# A nanobody against a RelE/ParE family toxin

The starting design is a nanobody of 121 residues, modelled across helices and a strand of its target, a type II toxin-antitoxin system RelE/ParE family toxin from Alphaproteobacteria.

Target sequence: MRRRRLVIAPEAEADLVEIEEQLLRVASSRTTNAFLGRIFAFLGGLQTASERGHRRDDIRRRLRIIGFERRLTIAFAVHEDRVDILRVFRAGRDWEAEFDEG

Starting nanobody: QVQLQESGGGLVQPGGSLRLSCAASGRTSSIFSASWFRQAPGKEREFVATAIWRFGSIFYADSVQGRFTVSRDNAKNTVYLQMNSLKPEDTAVYYCAIDESPSFFFNFDYWGQGTQVTVSS

Modelled complex:
Amino acid sequence: MRRRRLVIAPEAEADLVEIEEQLLRVASSRTTNAFLGRIFAFLGGLQTASERGHRRDDIRRRLRIIGFERRLTIAFAVHEDRVDILRVFRAGRDWEAEFDEG
Amino acid sequence: QVQLQESGGGLVQPGGSLRLSCAASGRTSSIFSASWFRQAPGKEREFVATAIWRFGSIFYADSVQGRFTVSRDNAKNTVYLQMNSLKPEDTAVYYCAIDESPSFFFNFDYWGQGTQVTVSS
Repeated sequence: MRRRRLVIAPEAEADLVEIEEQLLRVASSRTTNAFLGRIFAFLGGLQTASERGHRRDDIRRRLRIIGFERRLTIAFAVHEDRVDILRVFRAGRDWEAEFDEG
Repeated sequence: QVQLQESGGGLVQPGGSLRLSCAASGRTSSIFSASWFRQAPGKEREFVATAIWRFGSIFYADSVQGRFTVSRDNAKNTVYLQMNSLKPEDTAVYYCAIDESPSFFFNFDYWGQGTQVTVSS
């Protein structure tokens, strides 16, 4: 199985910071850090199992979407030697509207 | 560049404890995460644990969950691996590895030389 470099885009990092901040308002630091740890473990797994999720080339070239724990939608793009984590959305968000660039 | 130095390995009886250290020096502001790996003779290198600098996140391989604990000393740019309830199966060379910003990779651009942990009677 092919191993690809994992890159977290600045927008995805900002999404993760926002998720962290939102969780800290309603949960302990311990609970928040555990959840983030599971997110990062999941993202790391995309290095060797990159061609997962649902392809949405209709929205953006190379775009894939995958759910995480029914709480997040992860948008990523798969290239020959790289996986880009583009965005991390909360479940129920209209994420397609975020890619409507005209 | 980042340089890594592991320490704390040794010989210990089953049920014993050891604490490994991974000290990072050089240009440490670029570190995104620090990870521990281990490799037993004749086996592939396996993931043990990761601490992420940017976030307070720490996660473990299933085989060590509950027995091993990672901690950090941000002032010293050092990651520790506290290994408790050691088993003969934990015998391996333990390596520290760093992923740099802006990415989160098990890319292993920087490795230490390893420290031997031997668990035997």

All structures are computed, and each effect reflects a predicted assessment of the interface rather than a measurement. Numbering is sequential along each chain, without an antibody scheme.

The binder's Phe32 in CDR1 and Ile52, Phe55 and Phe59 in CDR2 gather around target Phe40 on the helical face, while binder Arg54 forms a salt bridge with target Glu13. CDR3 meets the strand, placing Phe105 against target Leu6 and Asn107 against target Arg5.

## The strand and the helical face

The first round makes the substitution Phe105Val, at the CDR3 ring resting on target Leu6. The variant comes out far behind in the prediction and has no reliable pose. Valine, short and branched near the backbone, probably cannot reach the hydrophobic surface that phenylalanine covers.

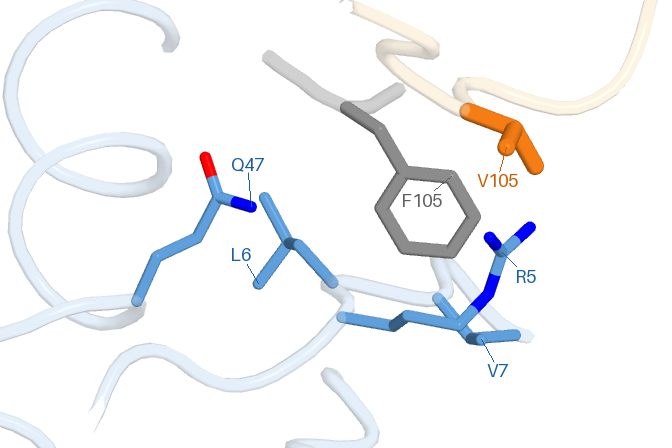
Phe105Val is overlaid on the earlier pose near target Arg5, Leu6, Val7 and Gln47, with the old side chain gray, the new one orange and target residues blue. Here and below, any dashes link polar atoms that lie close in one sampled model; the discussion ignores those that don't recur across predictions.

Gly56Asp, Pro102Asp and Phe106Ala come together. The backbones of binder Gly56 and Phe106 hydrogen-bond to target Asn33 and Gln47 respectively, and Pro102 grazes target Ile8. The prediction puts this design far behind and cannot place it confidently. Added negative charge near the target's glutamates may contribute, as may the lost ring.

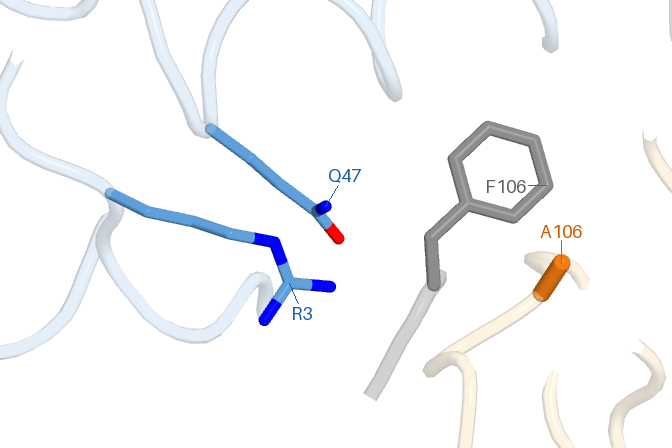
Phe106Ala is shown with target Arg3 and Gln47.

Ser57Ala and Ile58Thr alter CDR2, where Ser57 lies against target Leu36 and Ile58 has no consistent contact. The pair comes out ahead and becomes the parent sequence, the best design so far and the basis for further comparisons. Ala57 keeps the contact, and Thr58 brushes target Asn33 and Gly37. A methyl group may suit leucine better than a hydroxyl does, though either substitution could be responsible.

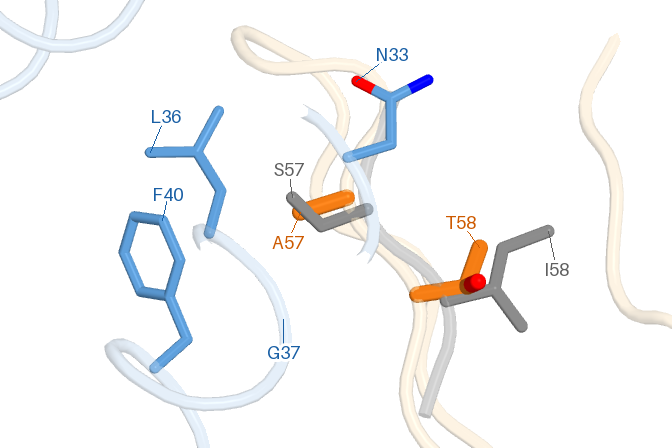
Ser57Ala and Ile58Thr appear beside target Asn33, Leu36, Gly37 and Phe40.

## Around target Phe40 and Gln47

Phe32Met replaces the CDR1 ring on target Phe40, and Gly56Tyr enlarges the residue whose backbone bonds to target Asn33. Together they fall far behind the parent sequence, with no dependable pose. Lost aromatic packing and crowding in CDR2 are both plausible causes.

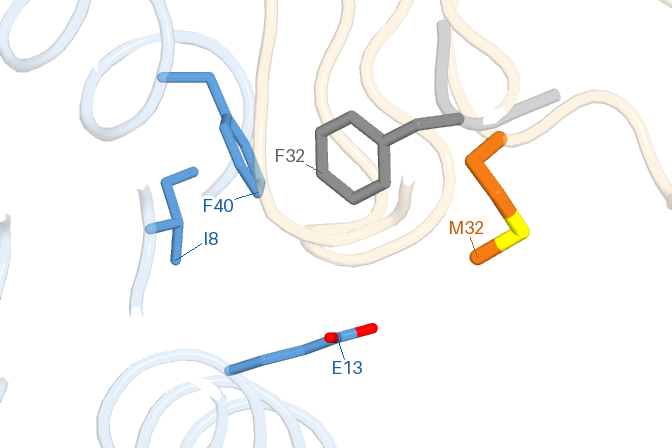
Phe32Met is overlaid on the earlier pose near target Ile8, Glu13 and Phe40.

The next round pairs Phe55Gln with Phe106Trp. Binder Phe55 spans target Leu16, Val17, Glu20, Leu36 and Phe40, while the Phe106 backbone now bonds to target Arg3. In the prediction the pair finishes far behind, its placement uncertain. Polar glutamine seems a poor match for that largely hydrophobic patch, although the bulkier tryptophan may also interfere.

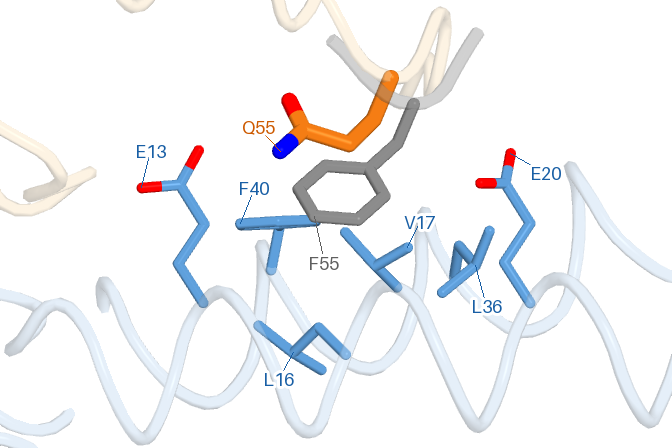
Phe55Gln is overlaid on the earlier pose among target Leu16, Val17, Glu20, Leu36 and Phe40.

Phe32Asn, Phe55Leu and Phe106Asn change the residues meeting target Phe40, the patch around it and target Arg3, respectively. This variant comes out far behind, and no clear pose emerges. Removing three rings probably costs too much nonpolar surface, but their shares cannot be separated.

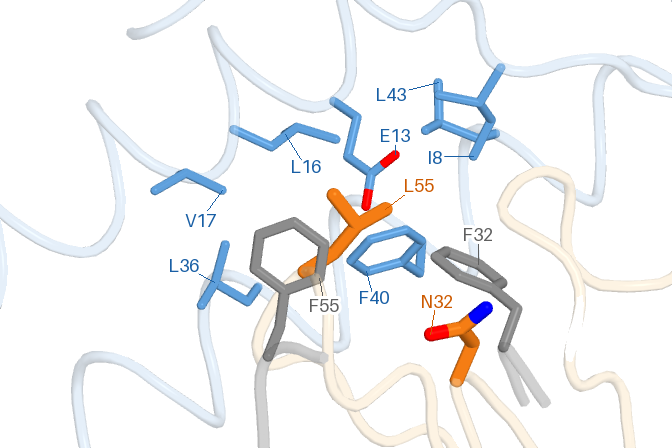
Phe55Leu and Phe32Asn are overlaid on the earlier pose near target Ile8, Leu16, Leu36 and Phe40.

Asn107Phe acts on a CDR3 residue that lies along target Arg5 and hydrogen-bonds to target Gln47. Alone, it leaves the design far behind in the prediction, without a trustworthy pose. A phenyl ring cannot replace an amide's hydrogen bonds and may be too large for this polar site.

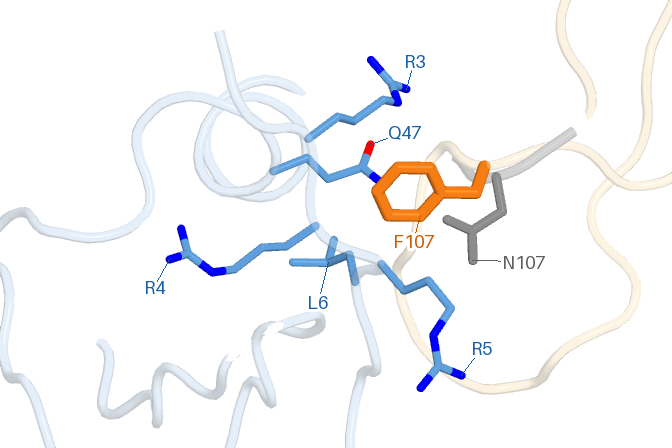
Asn107Phe is overlaid on the earlier pose near target Arg3, Arg5, Leu6 and Gln47.

Ile52Phe makes an aliphatic CDR2 contact with target Phe40 aromatic. The design comes out behind. The new ring still meets Phe40, and binder Arg54 and Gly56 gain contacts with target Val17 and Glu20. However, binder Phe55, Phe59 and Phe106 lose theirs with target Leu36, Ala41 and Arg3 respectively, suggesting that the extra bulk shifts the nanobody.

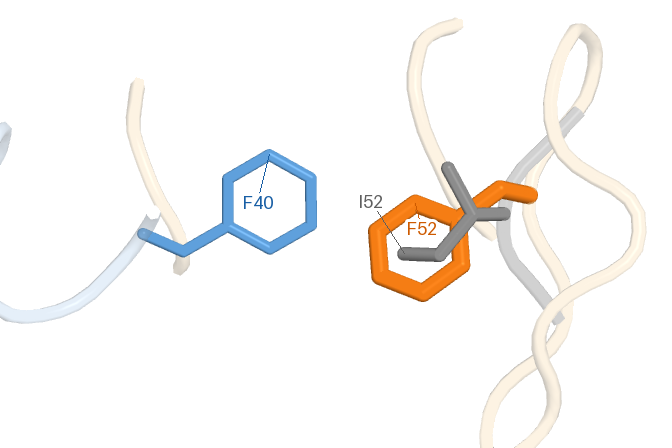
Ile52Phe is shown at target Phe40, with the old binder overlaid on the new pose.

## CDR3 and its neighbouring loops

Phe105Leu changes a ring that now covers target Leu6, Ile8 and Phe40. The prediction places it about level with the parent sequence, which is retained. Leucine keeps those contacts and adds a hydrogen bond between its backbone and that of target Leu6, while binder Phe32 leaves target Phe40. Set beside valine, this suggests that hydrophobic reach matters more here than aromaticity.

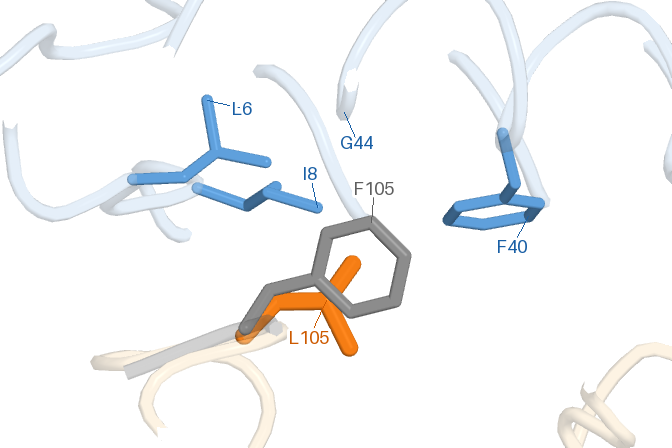
Phe105Leu is shown with target Leu6, Ile8, Phe40 and Gly44.

Pro102Tyr, Ser103Phe and Phe108Ile all lie in CDR3. Pro102 has a backbone contact with target Ile8 and rests on target Glu13, Ser103 skims target Leu6 to Ile8, and Phe108 grazes target Arg3. The combination ends far behind and cannot be placed reliably. Two new rings may crowd the strand, or the loop may need the ring it loses.

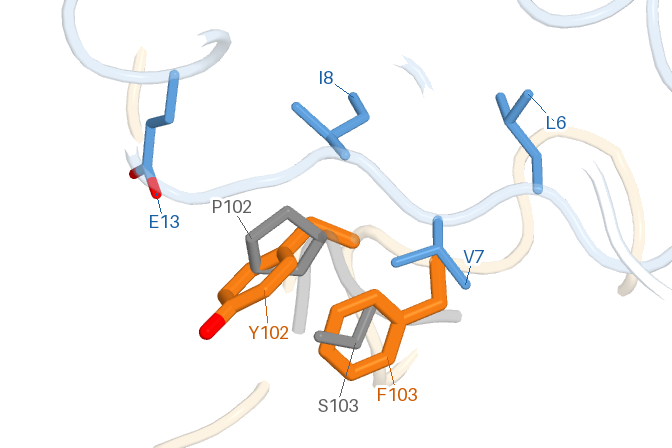
Pro102Tyr and Ser103Phe appear with target Leu6, Val7, Ile8 and Glu13.

Phe32Asn, Phe59Ser and Asn107Gly involve all three loops. Both rings touch target Phe40, Phe59 also covers target Gly37 and Ala41, and Asn107 meets target Arg5 and Gln47. The result is far behind in the prediction, with no settled pose, perhaps because helical and strand contacts are stripped at once.

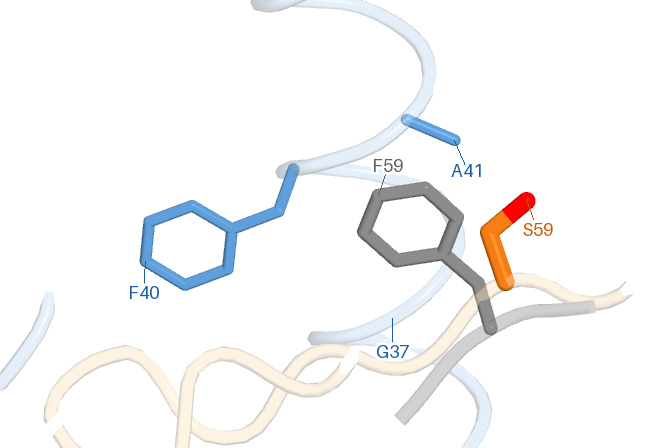
Phe59Ser is overlaid on the earlier pose near target Gly37, Phe40 and Ala41.

Trp53Phe, Gly56Ser and Pro102Ala follow. Binder Trp53 has no regular partner, Gly56 bonds to target Asn33, and Pro102 meets target Ile8 and Glu13. This design comes out ahead, and all three substitutions enter the parent sequence. Phe53 still lacks a steady contact, Ser56 only brushes target Asn33, and Ala102 stays on target Glu13 without the backbone bond to Ile8. These contacts do not explain the gain.

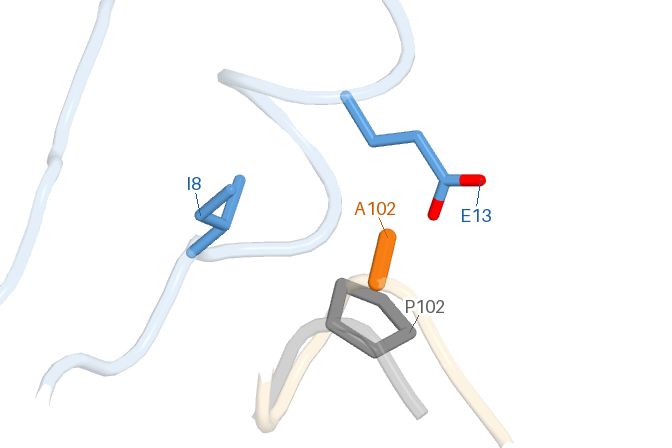
Pro102Ala is shown with target Ile8 and Glu13.

## Target Arg3, Arg5 and the adjoining helices

Phe104Asn replaces a CDR3 ring in only faint contact with target Leu6. It comes out far ahead in the prediction and is carried forward. Asn104 itself merely skims target Arg5 and Leu6, but binder Asn107 regains its contacts with target Arg5 and Gln47, and binder Asp109 forms a salt bridge with that arginine. The smaller, polar residue may let its neighbours settle against the strand.

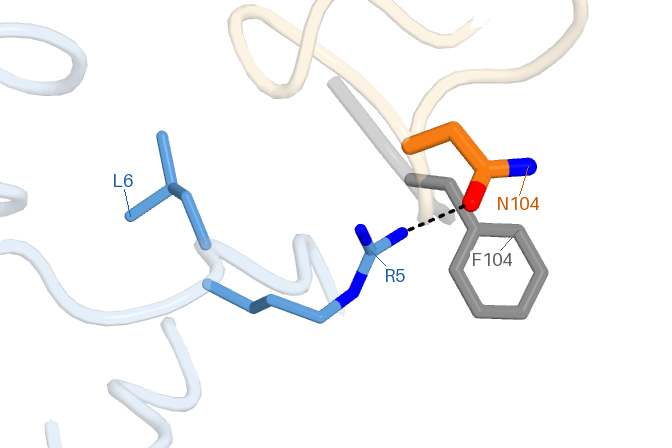
Phe104Asn appears beside target Arg5 and Leu6.

Phe108Tyr adds a hydroxyl to the CDR3 ring now lying against target Arg3. Against the new parent sequence it falls far behind. Tyrosine scarcely reaches the arginine, and although CDR2 gains some contacts, binder Phe32 loses target Phe40 while binder Arg54 and Phe55 lose target Glu20. The hydroxyl may be accommodated only by shifting the interface.

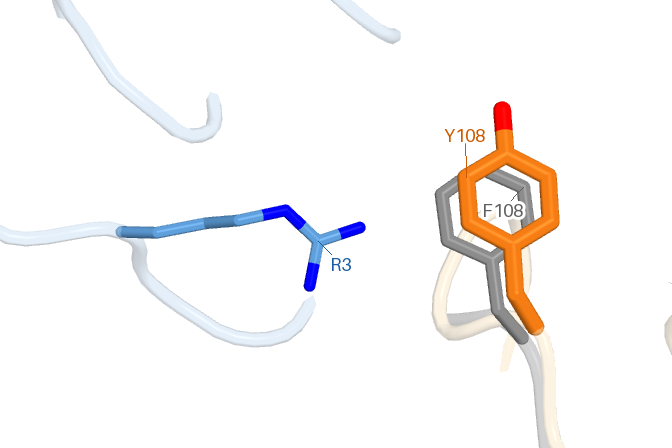
Phe108Tyr is shown with target Arg3.

Ala57Gly, Phe59Gln and Asn104Glu alter, respectively, packing on target Leu36, packing on target Phe40 and Ala41, and a light touch on the strand. The prediction leaves them far behind. Glu104 gains a salt bridge with target Arg5, and backbone hydrogen bonds appear elsewhere, but Gln59 loses target Phe40 and Gly57 only grazes the helix. The new polar contacts apparently cannot repay the lost packing, though no substitution is isolated.

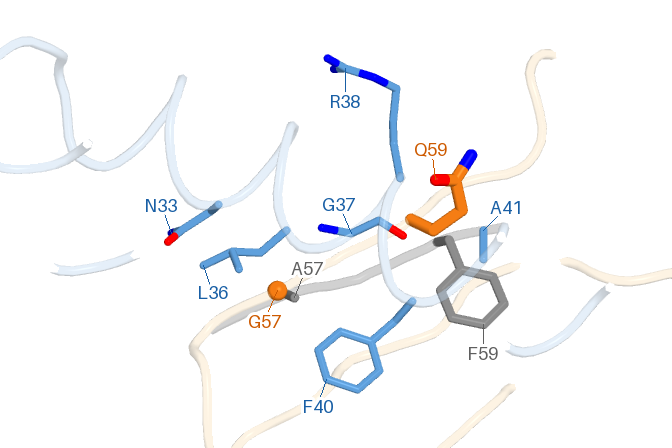
Phe59Gln and Ala57Gly appear with target Asn33, Leu36, Gly37, Phe40 and Ala41.

Asn107Glu lengthens and charges a residue that rests on target Arg5 and hydrogen-bonds to the target's Gln47 and Leu6 backbone. The variant comes out far behind. Glutamate keeps the first two partners but loses the bond to Leu6, and binder Phe106 loses its bond to target Gln47. The site probably needs a short amide, which can donate a hydrogen bond, more than an opposing charge.

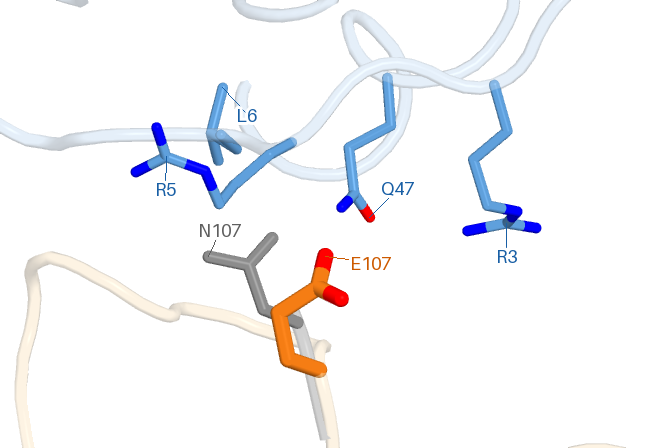
Asn107Glu is shown with target Arg3, Arg5, Leu6 and Gln47.

Phe55Tyr and Ser103Ala change the ring on the target's helical patch and a serine skimming its strand. This pair lands far behind in the prediction. Ala103 keeps the same light contacts, whereas Tyr55 loses target Leu16 and Val17, and binder Ala102 leaves target Ile8. A hydroxyl in a hydrophobic patch is the likelier cause, although the alanine may contribute.

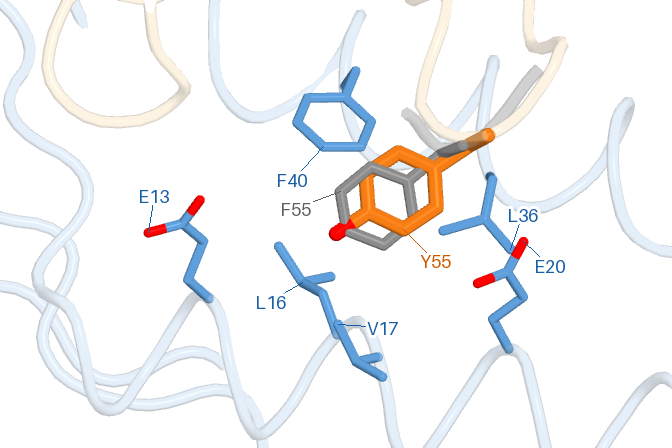
Phe55Tyr appears among target Leu16, Val17, Glu20, Leu36 and Phe40.

Phe108Arg puts a positive side chain in place of the ring on target Arg3. It finishes far behind the parent sequence. Arg108 finds no lasting contact, and binder Phe106 moves onto target Leu6 and Ile8 as binder Phe105 leaves Leu6. Charge repulsion may play a part, but the tyrosine result suggests that the plain nonpolar ring itself matters.

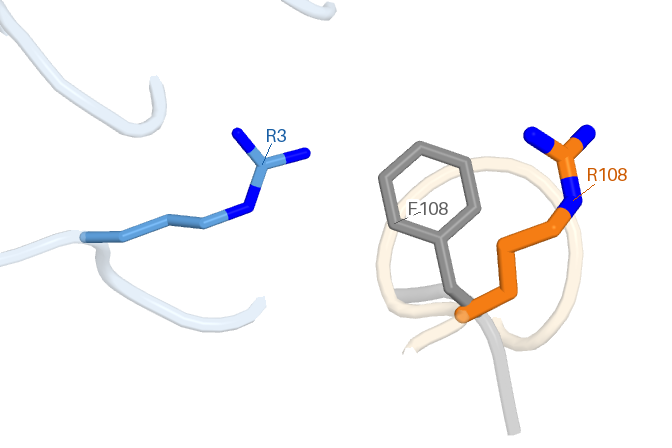
Phe108Arg is shown with target Arg3.

## The whole interface

The best design carries Trp53Phe, Gly56Ser, Ser57Ala, Ile58Thr, Pro102Ala and Phe104Asn. It comes out far ahead of the starting design in the prediction, with a confidently modelled interface.

Final nanobody: QVQLQESGGGLVQPGGSLRLSCAASGRTSSIFSASWFRQAPGKEREFVATAIFRFSATFYADSVQGRFTVSRDNAKNTVYLQMNSLKPEDTAVYYCAIDESASNFFNFDYWGQGTQVTVSS

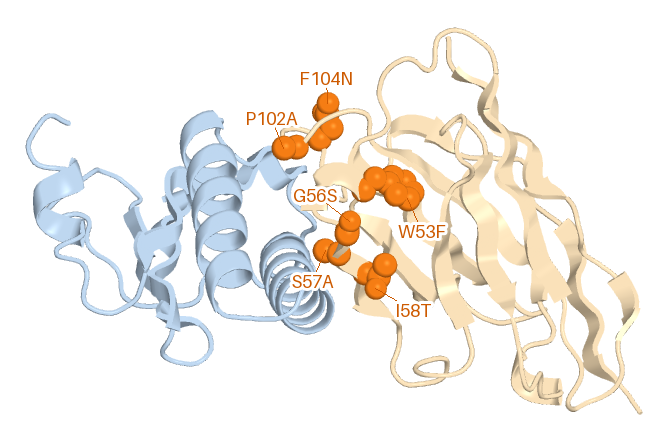
The final complex shows the target in pale blue and the binder in pale orange, with side chains that differ from the start as orange spheres.

On the helical face, the predictions favor a hydrophobic cluster around target Phe40: phenylalanine at binder positions 32, 55 and 59, isoleucine at 52, and small residues at 56 and 57. Except at position 52, this rests on contacts and combined substitutions. Along the strand, they favor phenylalanine or leucine at binder position 105, asparagine at 104 and 107, and phenylalanine at 108. Binder Phe106 supplies backbone hydrogen bonds, and binder Asp109 pairs with target Arg5.

The changes to avoid are polar groups in the helical cluster, extra bulk at 52, a short side chain at 105, a ring or acid at 107, and a hydroxyl or positive charge at 108. The most favorable modelled changes leave the main anchors intact and adjust the residues beside them.